User: I have a target and a starting nanobody, and I'd like to go through a series of mutations to learn what makes a better binder. What is the target, and which part of it matters here?
Target sequence: MRTKSGCYIGQKNFSIFNIPNAISPNADGVNDTWKISGLENYPGTEVYLYDRQGAIIYKEIIKKKPFQWDGKYDSQPVATGNYWYTIKVSDGRIYNGWLLIKNR
Starting nanobody: EVQLVESGGGLVQPGGSLRLSCAASGFTISSYVMAWFRQAPGKEREFVAESGSRGLTAYGASVVGRFTMSRDDSKNTVYLQMNSLRAEDTAVYYCAAGDKDGEGGDFDYWGQGTLVTVSS

This is the structural model for those sequences.
């Protein structure tokens, strides 16, 4: 009944993503970056991060490297707060959510 | 034994609405990522909607704004409300579940599907 391969008959498997909802970029080695494992298996995926005014503060088109973002814009830490994200996976999935950034 | 049973499929006119249900047994959906997929004849399986255990939601680009996924943990059931239906929504709709632990996790459990036909 269950198949771990995710392939019943020639079907493509769909990875489940763990998308963190908070980071604290303080260089202690814990939650310092926004990491989303598995996006590198979906080249062409677009990651957008917006401030509360709707301006894009970060954008990345995924290629082969694992995704992570250090919480900086133009080499400066972004302000503490909630930021809207949109992730348009190259398989057609669209994730929307909030990312809390705690810069202290 | 884990089972996912879809229901609510049928024939509907363009512009109409339909609500699909997926009843789960053998596990508790509250700890799982639940999703809807669809497959039209001759096409690859397409992602429709996802509802994660922490409230994360996602929709396929072709259905965003028209479809809404929801959960009822007390009935161990998920739903797909489909509005403004179009002919291209015609497909077999599958419910799927996956444990969210571990990198590269997959949807491990799949239902048998329910057919939705959008036709005048």

Expert: The target is a T9SS type B sorting domain-containing protein from Chryseobacterium, and the sequence may be one domain of it. Domains of this kind mark proteins for export through the type IX secretion system. The site combines loop residues K12, F14 to N21 and S37 with strand residues Y85 and G92 to G97. It offers greasy and aromatic side chains (F14, I16, F17, I19, Y85, Y95), polar ones (S15, N18, N21, S37, N96) and positive charge at K12 and R93. Every structure and binding outcome we discuss is a model's computation, not a laboratory measurement. Residues are numbered sequentially along each chain. The starting nanobody has no reliably placed binding pose, so its contacts can't be read.

User: Start in CDR2, with E to S at position 50 and L to P at position 56. How does that variant do?

Expert: It underperforms the starting design in silico, so the start remains the working design. Neither version is placed reliably on the target, so contacts can't explain the drop. The pair removes a negative charge and swaps a flexible greasy side chain for a rigid proline, but nothing here separates the two effects.

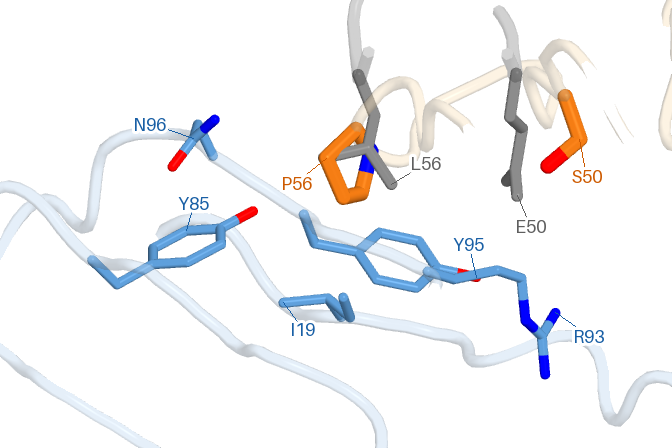
E to S at position 50 and L to P at position 56, near the target's I19, Y85, R93, Y95 and N96, with the old side chains in gray, the new ones in orange and the target's residues in blue. These views use one predicted model apiece and draw its polar contacts as dashes; the text goes by what most predictions agree on, which may be fewer bonds.

User: Next, G to D at position 52 in CDR2 with E to N at position 103 in CDR3?

Expert: Computed binding goes up by a large margin, and this variant becomes the working design. The nanobody now has a readable pose. In it, N103 hydrogen-bonds to the target's S37, a natural match between two polar side chains, while D52 has no lasting contact with the target. That makes N103 the more visible contributor, but the mutations came together, so neither can claim the gain.

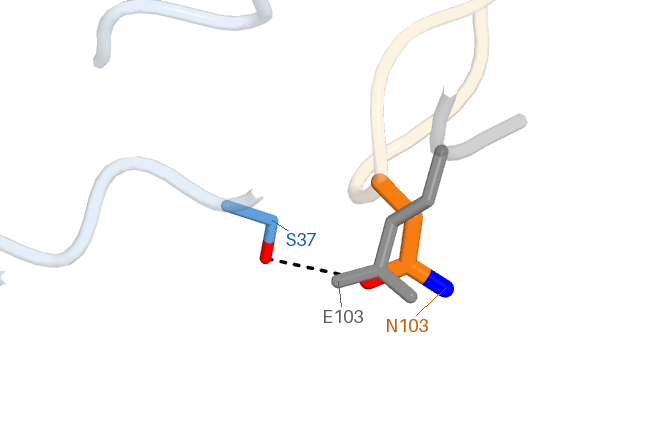
E to N at position 103, beside the target's S37.

User: Back to position 56 in CDR2: what about L to R, alone?

Expert: Predicted affinity falls, and the working design stays as it was. L56 rests against the target's I19 and Y95, and R56 still reaches both. What disappears is elsewhere: the salt bridge from the binder's E50 to the target's R93, and N103's hydrogen bond to S37. A likely reason is that a charged side chain suits this greasy spot less well than leucine.

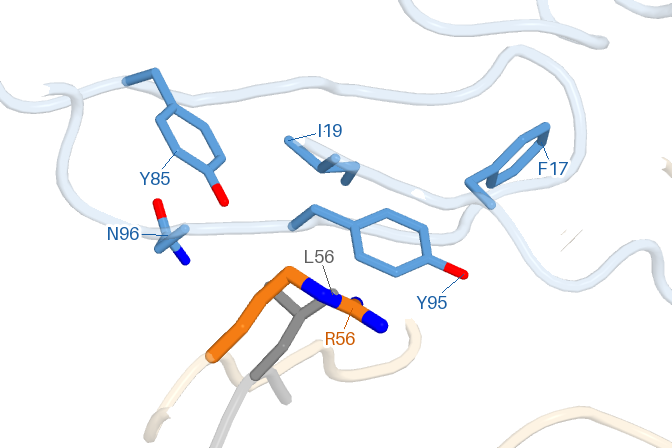
L to R at position 56, near the target's F17, I19, Y85, Y95 and N96.

User: Then A to Y at position 58 in CDR2, together with F to M at position 107 in CDR3?

Expert: This variant is expected to reduce affinity greatly, so it is not carried forward. In the working design, A58 sits against the target's Y95 and F107 against I16. With both changed, the model no longer settles on a way of binding. Tyrosine is much bulkier than alanine and methionine lacks phenylalanine's ring, but the pair doesn't show which change does the harm.

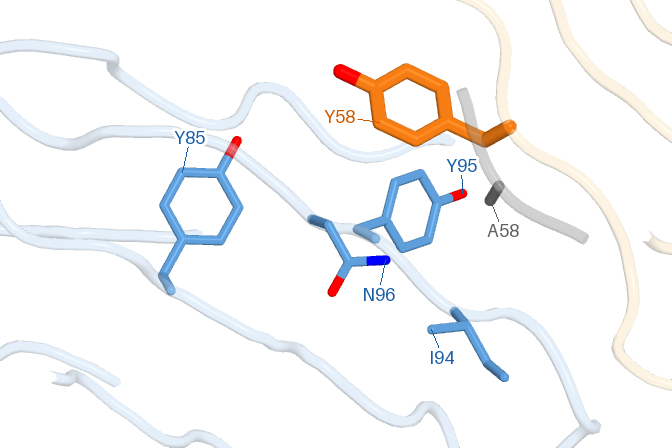
A to Y at position 58, near the target's Y85, I94, Y95 and N96.

User: And position 58 going the other way in size, A to G, with nothing else changed?

Expert: It outperforms the working design in silico and replaces it. G58 itself touches the target's I94 and Y95 only lightly, and E50 loses its salt bridge with R93. In return, R54 hydrogen-bonds to N18 and lies against N21, and T57 forms a backbone-to-backbone hydrogen bond with N96. Perhaps the smaller residue lets this part of CDR2 sit better against the target.

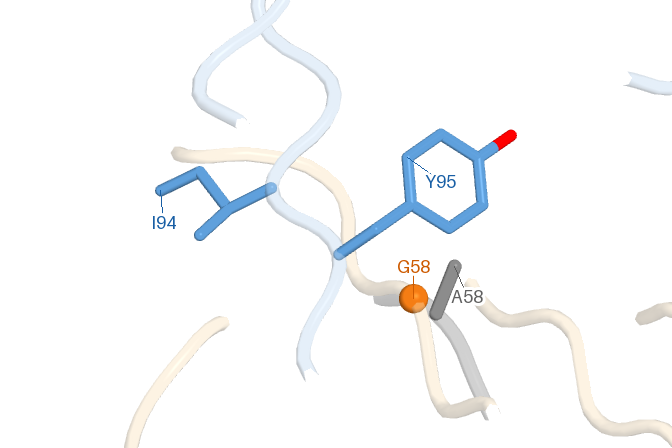
A to G at position 58, beside the target's I94 and Y95.

User: What happens with R to E at position 54 in CDR2 and G to M at position 105 in CDR3?

Expert: Computed binding drops sharply, and the working design is kept. R54 had hydrogen bonds to the target's N18 and to the backbone of I19, plus contact with N21; E54 keeps only N21, now with a hydrogen bond. At 105, glycine's backbone hydrogen bond with I16 gives way to slight contact with S15 and I16. The whole pose also shifts. Reversing a charge and adding bulk could each contribute, and the two can't be told apart.

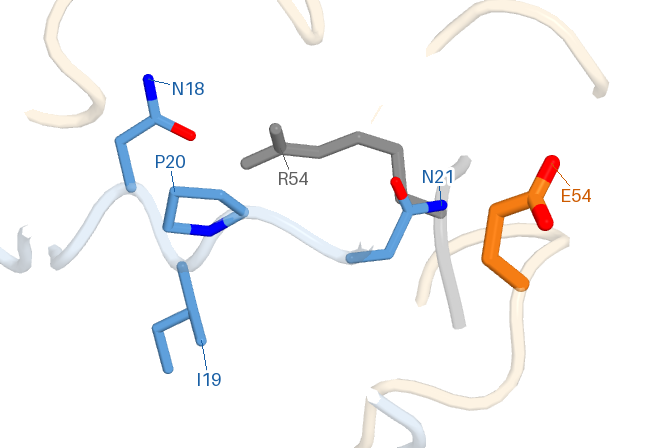
R to E at position 54, near the target's N18, I19, P20 and N21.

User: Position 54 again, but R to K, on its own?

Expert: Predicted affinity is essentially unchanged, so the working design stays. K54 still lies against the target's N21 but gives up arginine's hydrogen bonds to N18 and to the backbone of I19. Lysine keeps the positive charge, which may be why the loss of those bonds costs so little in the prediction.

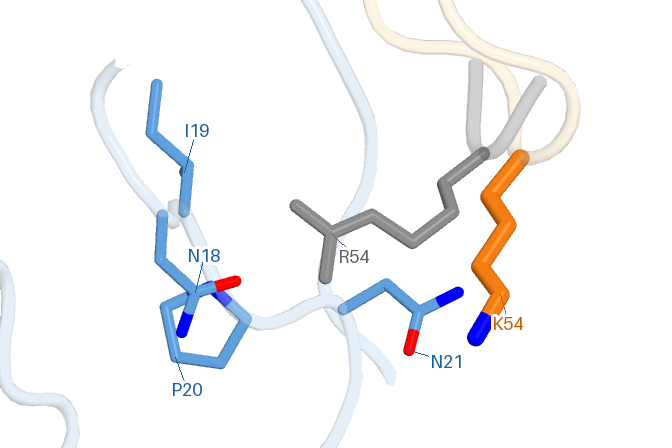
R to K at position 54, near the target's N18, I19, P20 and N21.

User: How about two CDR3 mutations, G to R at position 102 and D to E at position 106?

Expert: In silico, this variant performs on a par with the working design, which is therefore retained. G102 had a slight contact with the target's N18, and R102 has an equally slight one with I16. D106 only grazed I16, whereas the longer E106 rests against N13. Weak contacts are exchanged for other modest ones, which fits the flat result.

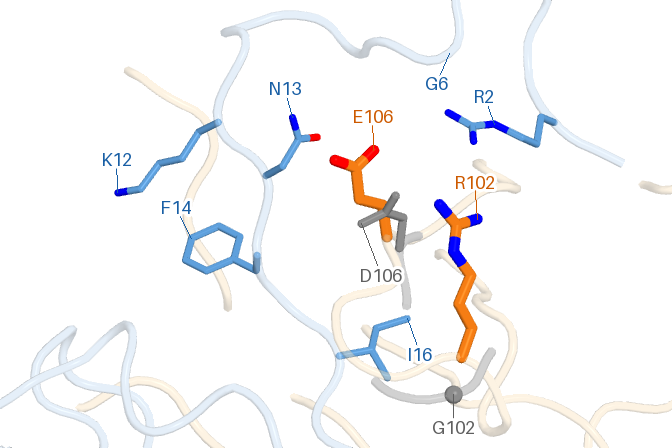
G to R at position 102 and D to E at position 106, near the target's R2, G6, K12, N13, F14 and I16.

User: Now G to S at position 58 in CDR2, with F to Y at position 107 in CDR3?

Expert: The variant underperforms by a wide margin in silico and is dropped. Before the change, G58 lightly touches the target's I94 and Y95, and F107 sits against I16. Afterwards no dependable pose remains. Tyrosine keeps the ring but adds a polar hydroxyl, which may be unwelcome beside isoleucine; the serine could equally be at fault.

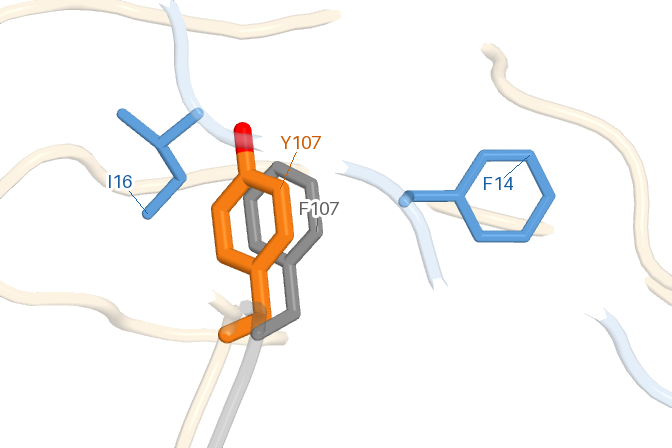
F to Y at position 107, beside the target's F14 and I16.

User: What about G to Y at position 58 with G to T at position 105 in CDR3?

Expert: This pair is expected to reduce affinity severely, and the working design stands. G58 had its light contact with the target's I94 and Y95, while G105 shared a backbone-to-backbone hydrogen bond with I16. The model can't place the variant reliably, so neither contact can be followed. Both mutations add bulk where there was only glycine, a plausible but unseparated cause.

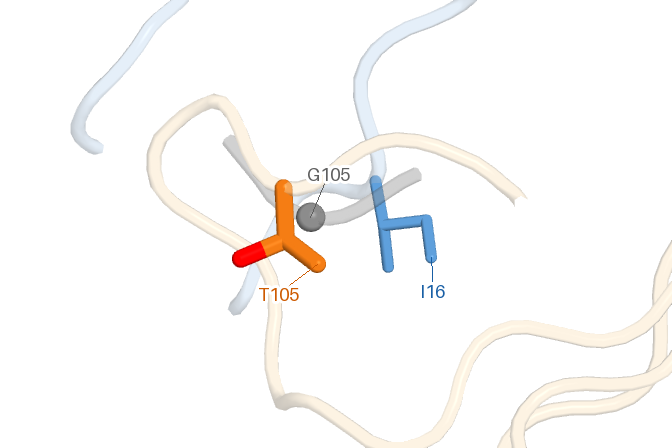
G to T at position 105, beside the target's I16.

User: And G to D at position 58 with G to T at position 104 in CDR3?

Expert: Again predicted affinity falls steeply, leaving the working design in place. G58 lies close to the target's I94 and Y95, and G104 just reaches I16. Once both are replaced, the binding pose is lost. Aspartate brings size and charge to a spot beside greasy and aromatic residues, which may hurt, though the change at 104 could matter as well.

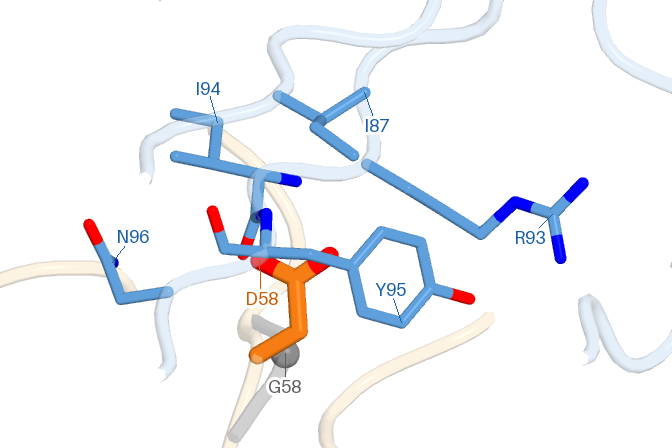
G to D at position 58, with the variant laid onto the earlier design's pose near the target's I87, R93, I94, Y95 and N96.

User: Try G to V at position 58 with its neighbor, Y to T at position 59?

Expert: Computed binding goes down, so the variant is set aside. V58 actually gains contact with the target's R93 and Y95, but T59 loses the backbone hydrogen bond that Y59 made with I94 and only brushes G92. The pose shifts: E50 regains its salt bridge with R93, and F107 gains a backbone hydrogen bond with F14, while R54 loses N18 and N21. More contact at 58 doesn't rescue the variant, and the contacts don't show which mutation is to blame.

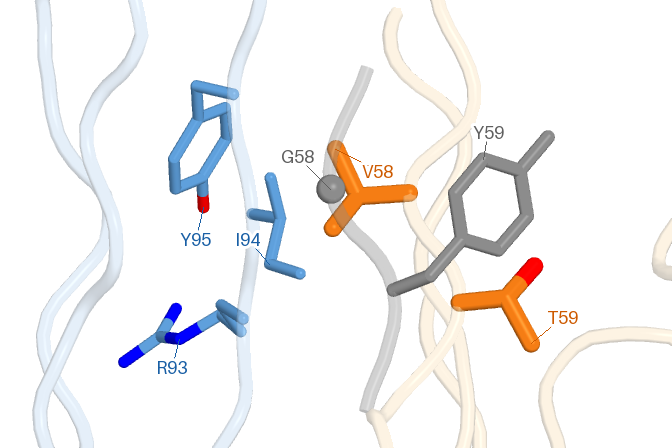
G to V at position 58 and Y to T at position 59, near the target's R93, I94 and Y95.

User: What if two greasy residues change shape: L to I at position 56 in CDR2 and F to L at position 107 in CDR3?

Expert: The variant does far worse in the predictions, and the working design remains. I56 keeps the target's I19 but loses Y95. L107 touches both F14 and I16, where F107 met only I16. Elsewhere, R54 leaves N21 and G105 loses its backbone hydrogen bond with I16. Greasiness alone therefore seems insufficient; side-chain shape may matter too, at one position or both.

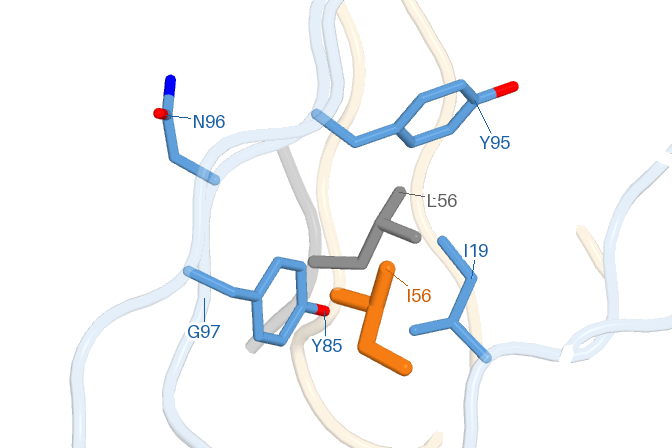
L to I at position 56, near the target's I19, Y85, Y95, N96 and G97.

User: Further along CDR3, D to Y at position 106 and D to N at position 108?

Expert: Predicted affinity rises, and this variant becomes the working design. D106 made only slight contact with the target's I16, while Y106 lies against N13 and S15. D108 gives up its contact with K4, and N108 finds no stable replacement. Nearby, F107 gains F14 through both its side chain and a backbone hydrogen bond, and R45 also reaches F14, although R54 loses its bond to N18. Tyrosine's larger surface may help, but the mutations weren't tested apart.

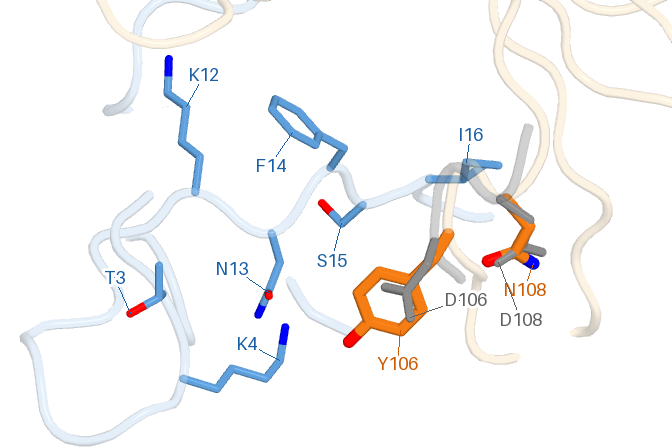
D to Y at position 106 and D to N at position 108, near the target's T3, K4, K12, N13, F14, S15 and I16.

User: Now serine at two places: R to S at position 54 in CDR2 and F to S at position 107 in CDR3?

Expert: In silico, it falls far short of the working design, which is kept. R54 had a hydrogen bond to the backbone of the target's I19; S54 only rests against N21. F107 loses everything: its backbone bond with F14 and its contacts with F14 and I16. The pose shifts, and K100 lets go of I16 and N18. Small, polar serine can't fill a phenylalanine's place, a likely part of the loss, though the change at 54 may add to it.

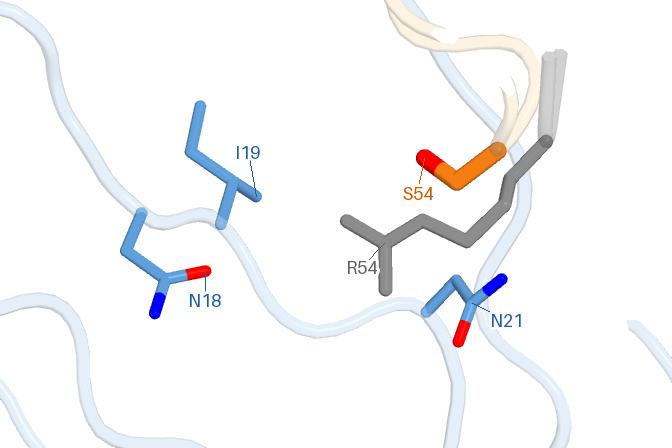
R to S at position 54, near the target's N18, I19 and N21.

User: What about E to T at position 50 in CDR2 with G to V at position 105 in CDR3?

Expert: This variant is expected to reduce affinity by a large amount, so it goes no further. In the working design, E50 hydrogen-bonds to the target's Y95 and lies against it, and G105 holds its backbone hydrogen bond with I16. With both replaced, no trustworthy pose is left. Losing the glutamate's charge and adding bulk at 105 are both candidates, and the result doesn't divide the blame.

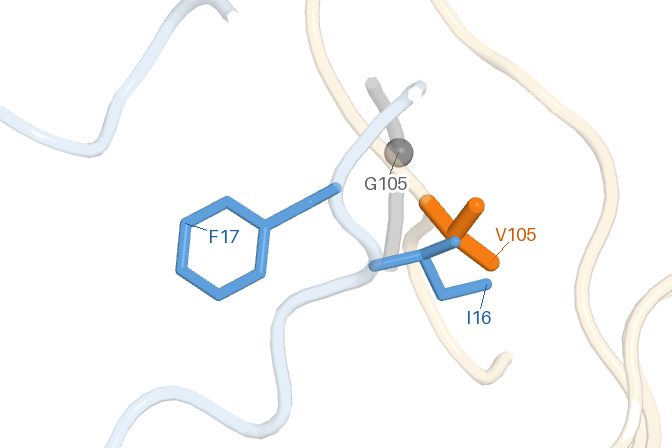
G to V at position 105, with the variant laid onto the earlier design's pose near the target's I16 and F17.

User: Then V to D at position 33 in CDR1, along with T to Y at position 57 in CDR2?

Expert: It outperforms the working design in silico and takes its place. D33 stays against the target's I16, as V33 did. Y57 keeps the backbone-to-backbone hydrogen bond with N96 and adds side-chain contact with it. F47 now reaches Y95, and R54 bonds to N18 and, through its backbone, to N21. The larger tyrosine offers more surface for N96, a reasonable partial explanation, but the contacts don't show what D33 contributes.

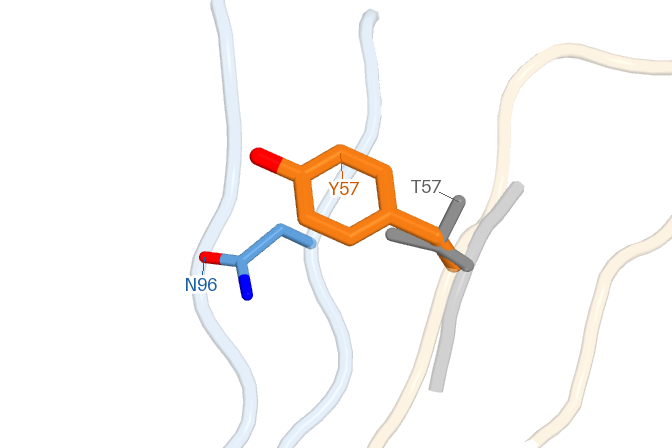
T to Y at position 57, beside the target's N96.

User: Back in CDR3, G to R at position 102 with Y to D at position 106?

Expert: Computed binding goes down, and the working design holds. G102 was only in slight contact with the target's N18 and S37, and R102 has no stable contact. Y106 leaves S15, and D106 just grazes F14 and I16. Around F14, F107 loses both its backbone bond and its packing, and W110 lets go too. Aspartate offers less surface than tyrosine, which may be part of it, but arginine at 102 changed at the same time.

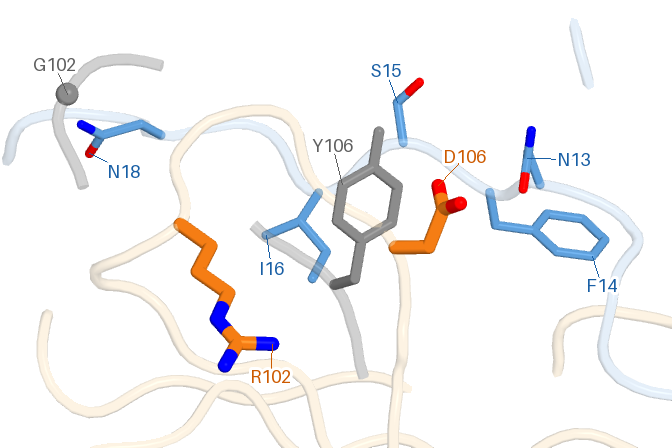
G to R at position 102 and Y to D at position 106, near the target's N13, F14, S15, I16 and N18.

User: And F to N at position 107, by itself?

Expert: Predicted affinity falls dramatically, so the mutation is rejected. F107 lies against the target's F14 and I16 and shares a backbone hydrogen bond with F14. With N107, the model finds no dependable pose. Since nothing else changed, the loss belongs to this position: a small polar side chain is probably a poor substitute for an aromatic one between two greasy residues.

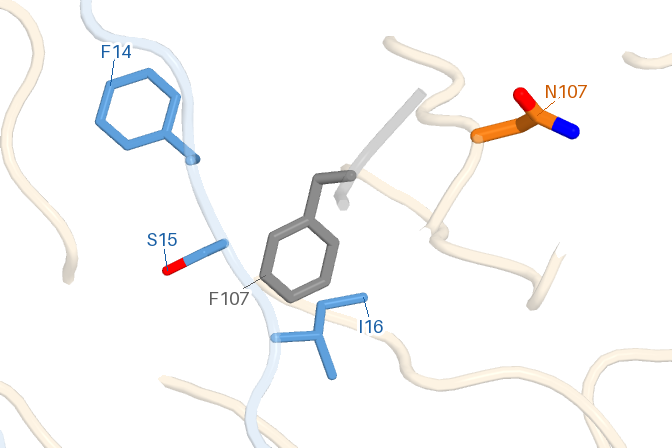
F to N at position 107, with the variant laid onto the earlier design's pose near the target's F14, S15 and I16.

User: So which design comes out best, and how does it differ from the start?

Expert: The best is the variant that brought in D33 and Y57. It also carries D52, G58, N103, Y106 and N108 from earlier steps, and its computed binding is far above that of the starting design, with a confidently predicted interface.
Best design: EVQLVESGGGLVQPGGSLRLSCAASGFTISSYDMAWFRQAPGKEREFVAESDSRGLYGYGASVVGRFTMSRDDSKNTVYLQMNSLRAEDTAVYYCAAGDKDGNGGYFNYWGQGTLVTVSS

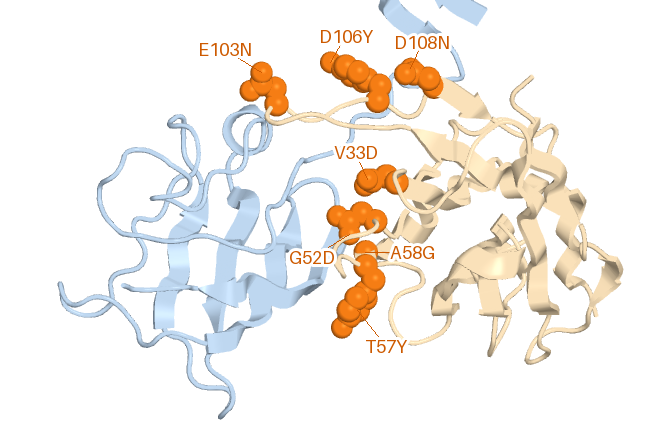
The whole complex of the final design, with the target in pale blue, the binder in pale orange and the side chains that differ from the start as orange spheres.

User: What does this target want from a binder?

Expert: The predictions favor an aromatic anchor in CDR3 above all. F107 meets the target's F14 and I16, and asparagine alone there is enough to lose the pose. Methionine, tyrosine, leucine and serine also accompany large losses, though always beside a second mutation. The framework's F37, R45 and W110 add contact with F14.

Next to that anchor, glycine at 105 looks worth keeping for its backbone hydrogen bond with I16. Methionine, threonine and valine all appear in much weaker variants, but never alone. Y106 adds contact with S15; tyrosine is favored there, with the doubt that it was always tested alongside another change.

In CDR2, position 56 favors leucine, which sits against I19 and Y95. Arginine alone is worse, and proline and isoleucine appear only in losing pairs. Position 58 wants to be small: glycine beats alanine in a clean comparison, and the variants with larger side chains all lose, though each carries a second mutation. Position 54 favors a positive charge near N18 and N21. Lysine does as well as arginine, while glutamate and serine occur only in poor pairs.

E50, which contacts Y95, is also best left alone, since both pairs that replace it do worse. Y57 is a promising partner for N96, and Y59 offers a backbone hydrogen bond to I94, but neither side chain's value was isolated. In short, the predictions favor keeping the greasy contacts with F14, I16, I19 and Y95, a positive charge by the asparagines, and little bulk at 58 and 105. They advise against putting polar residues at 107 or a charge at 56.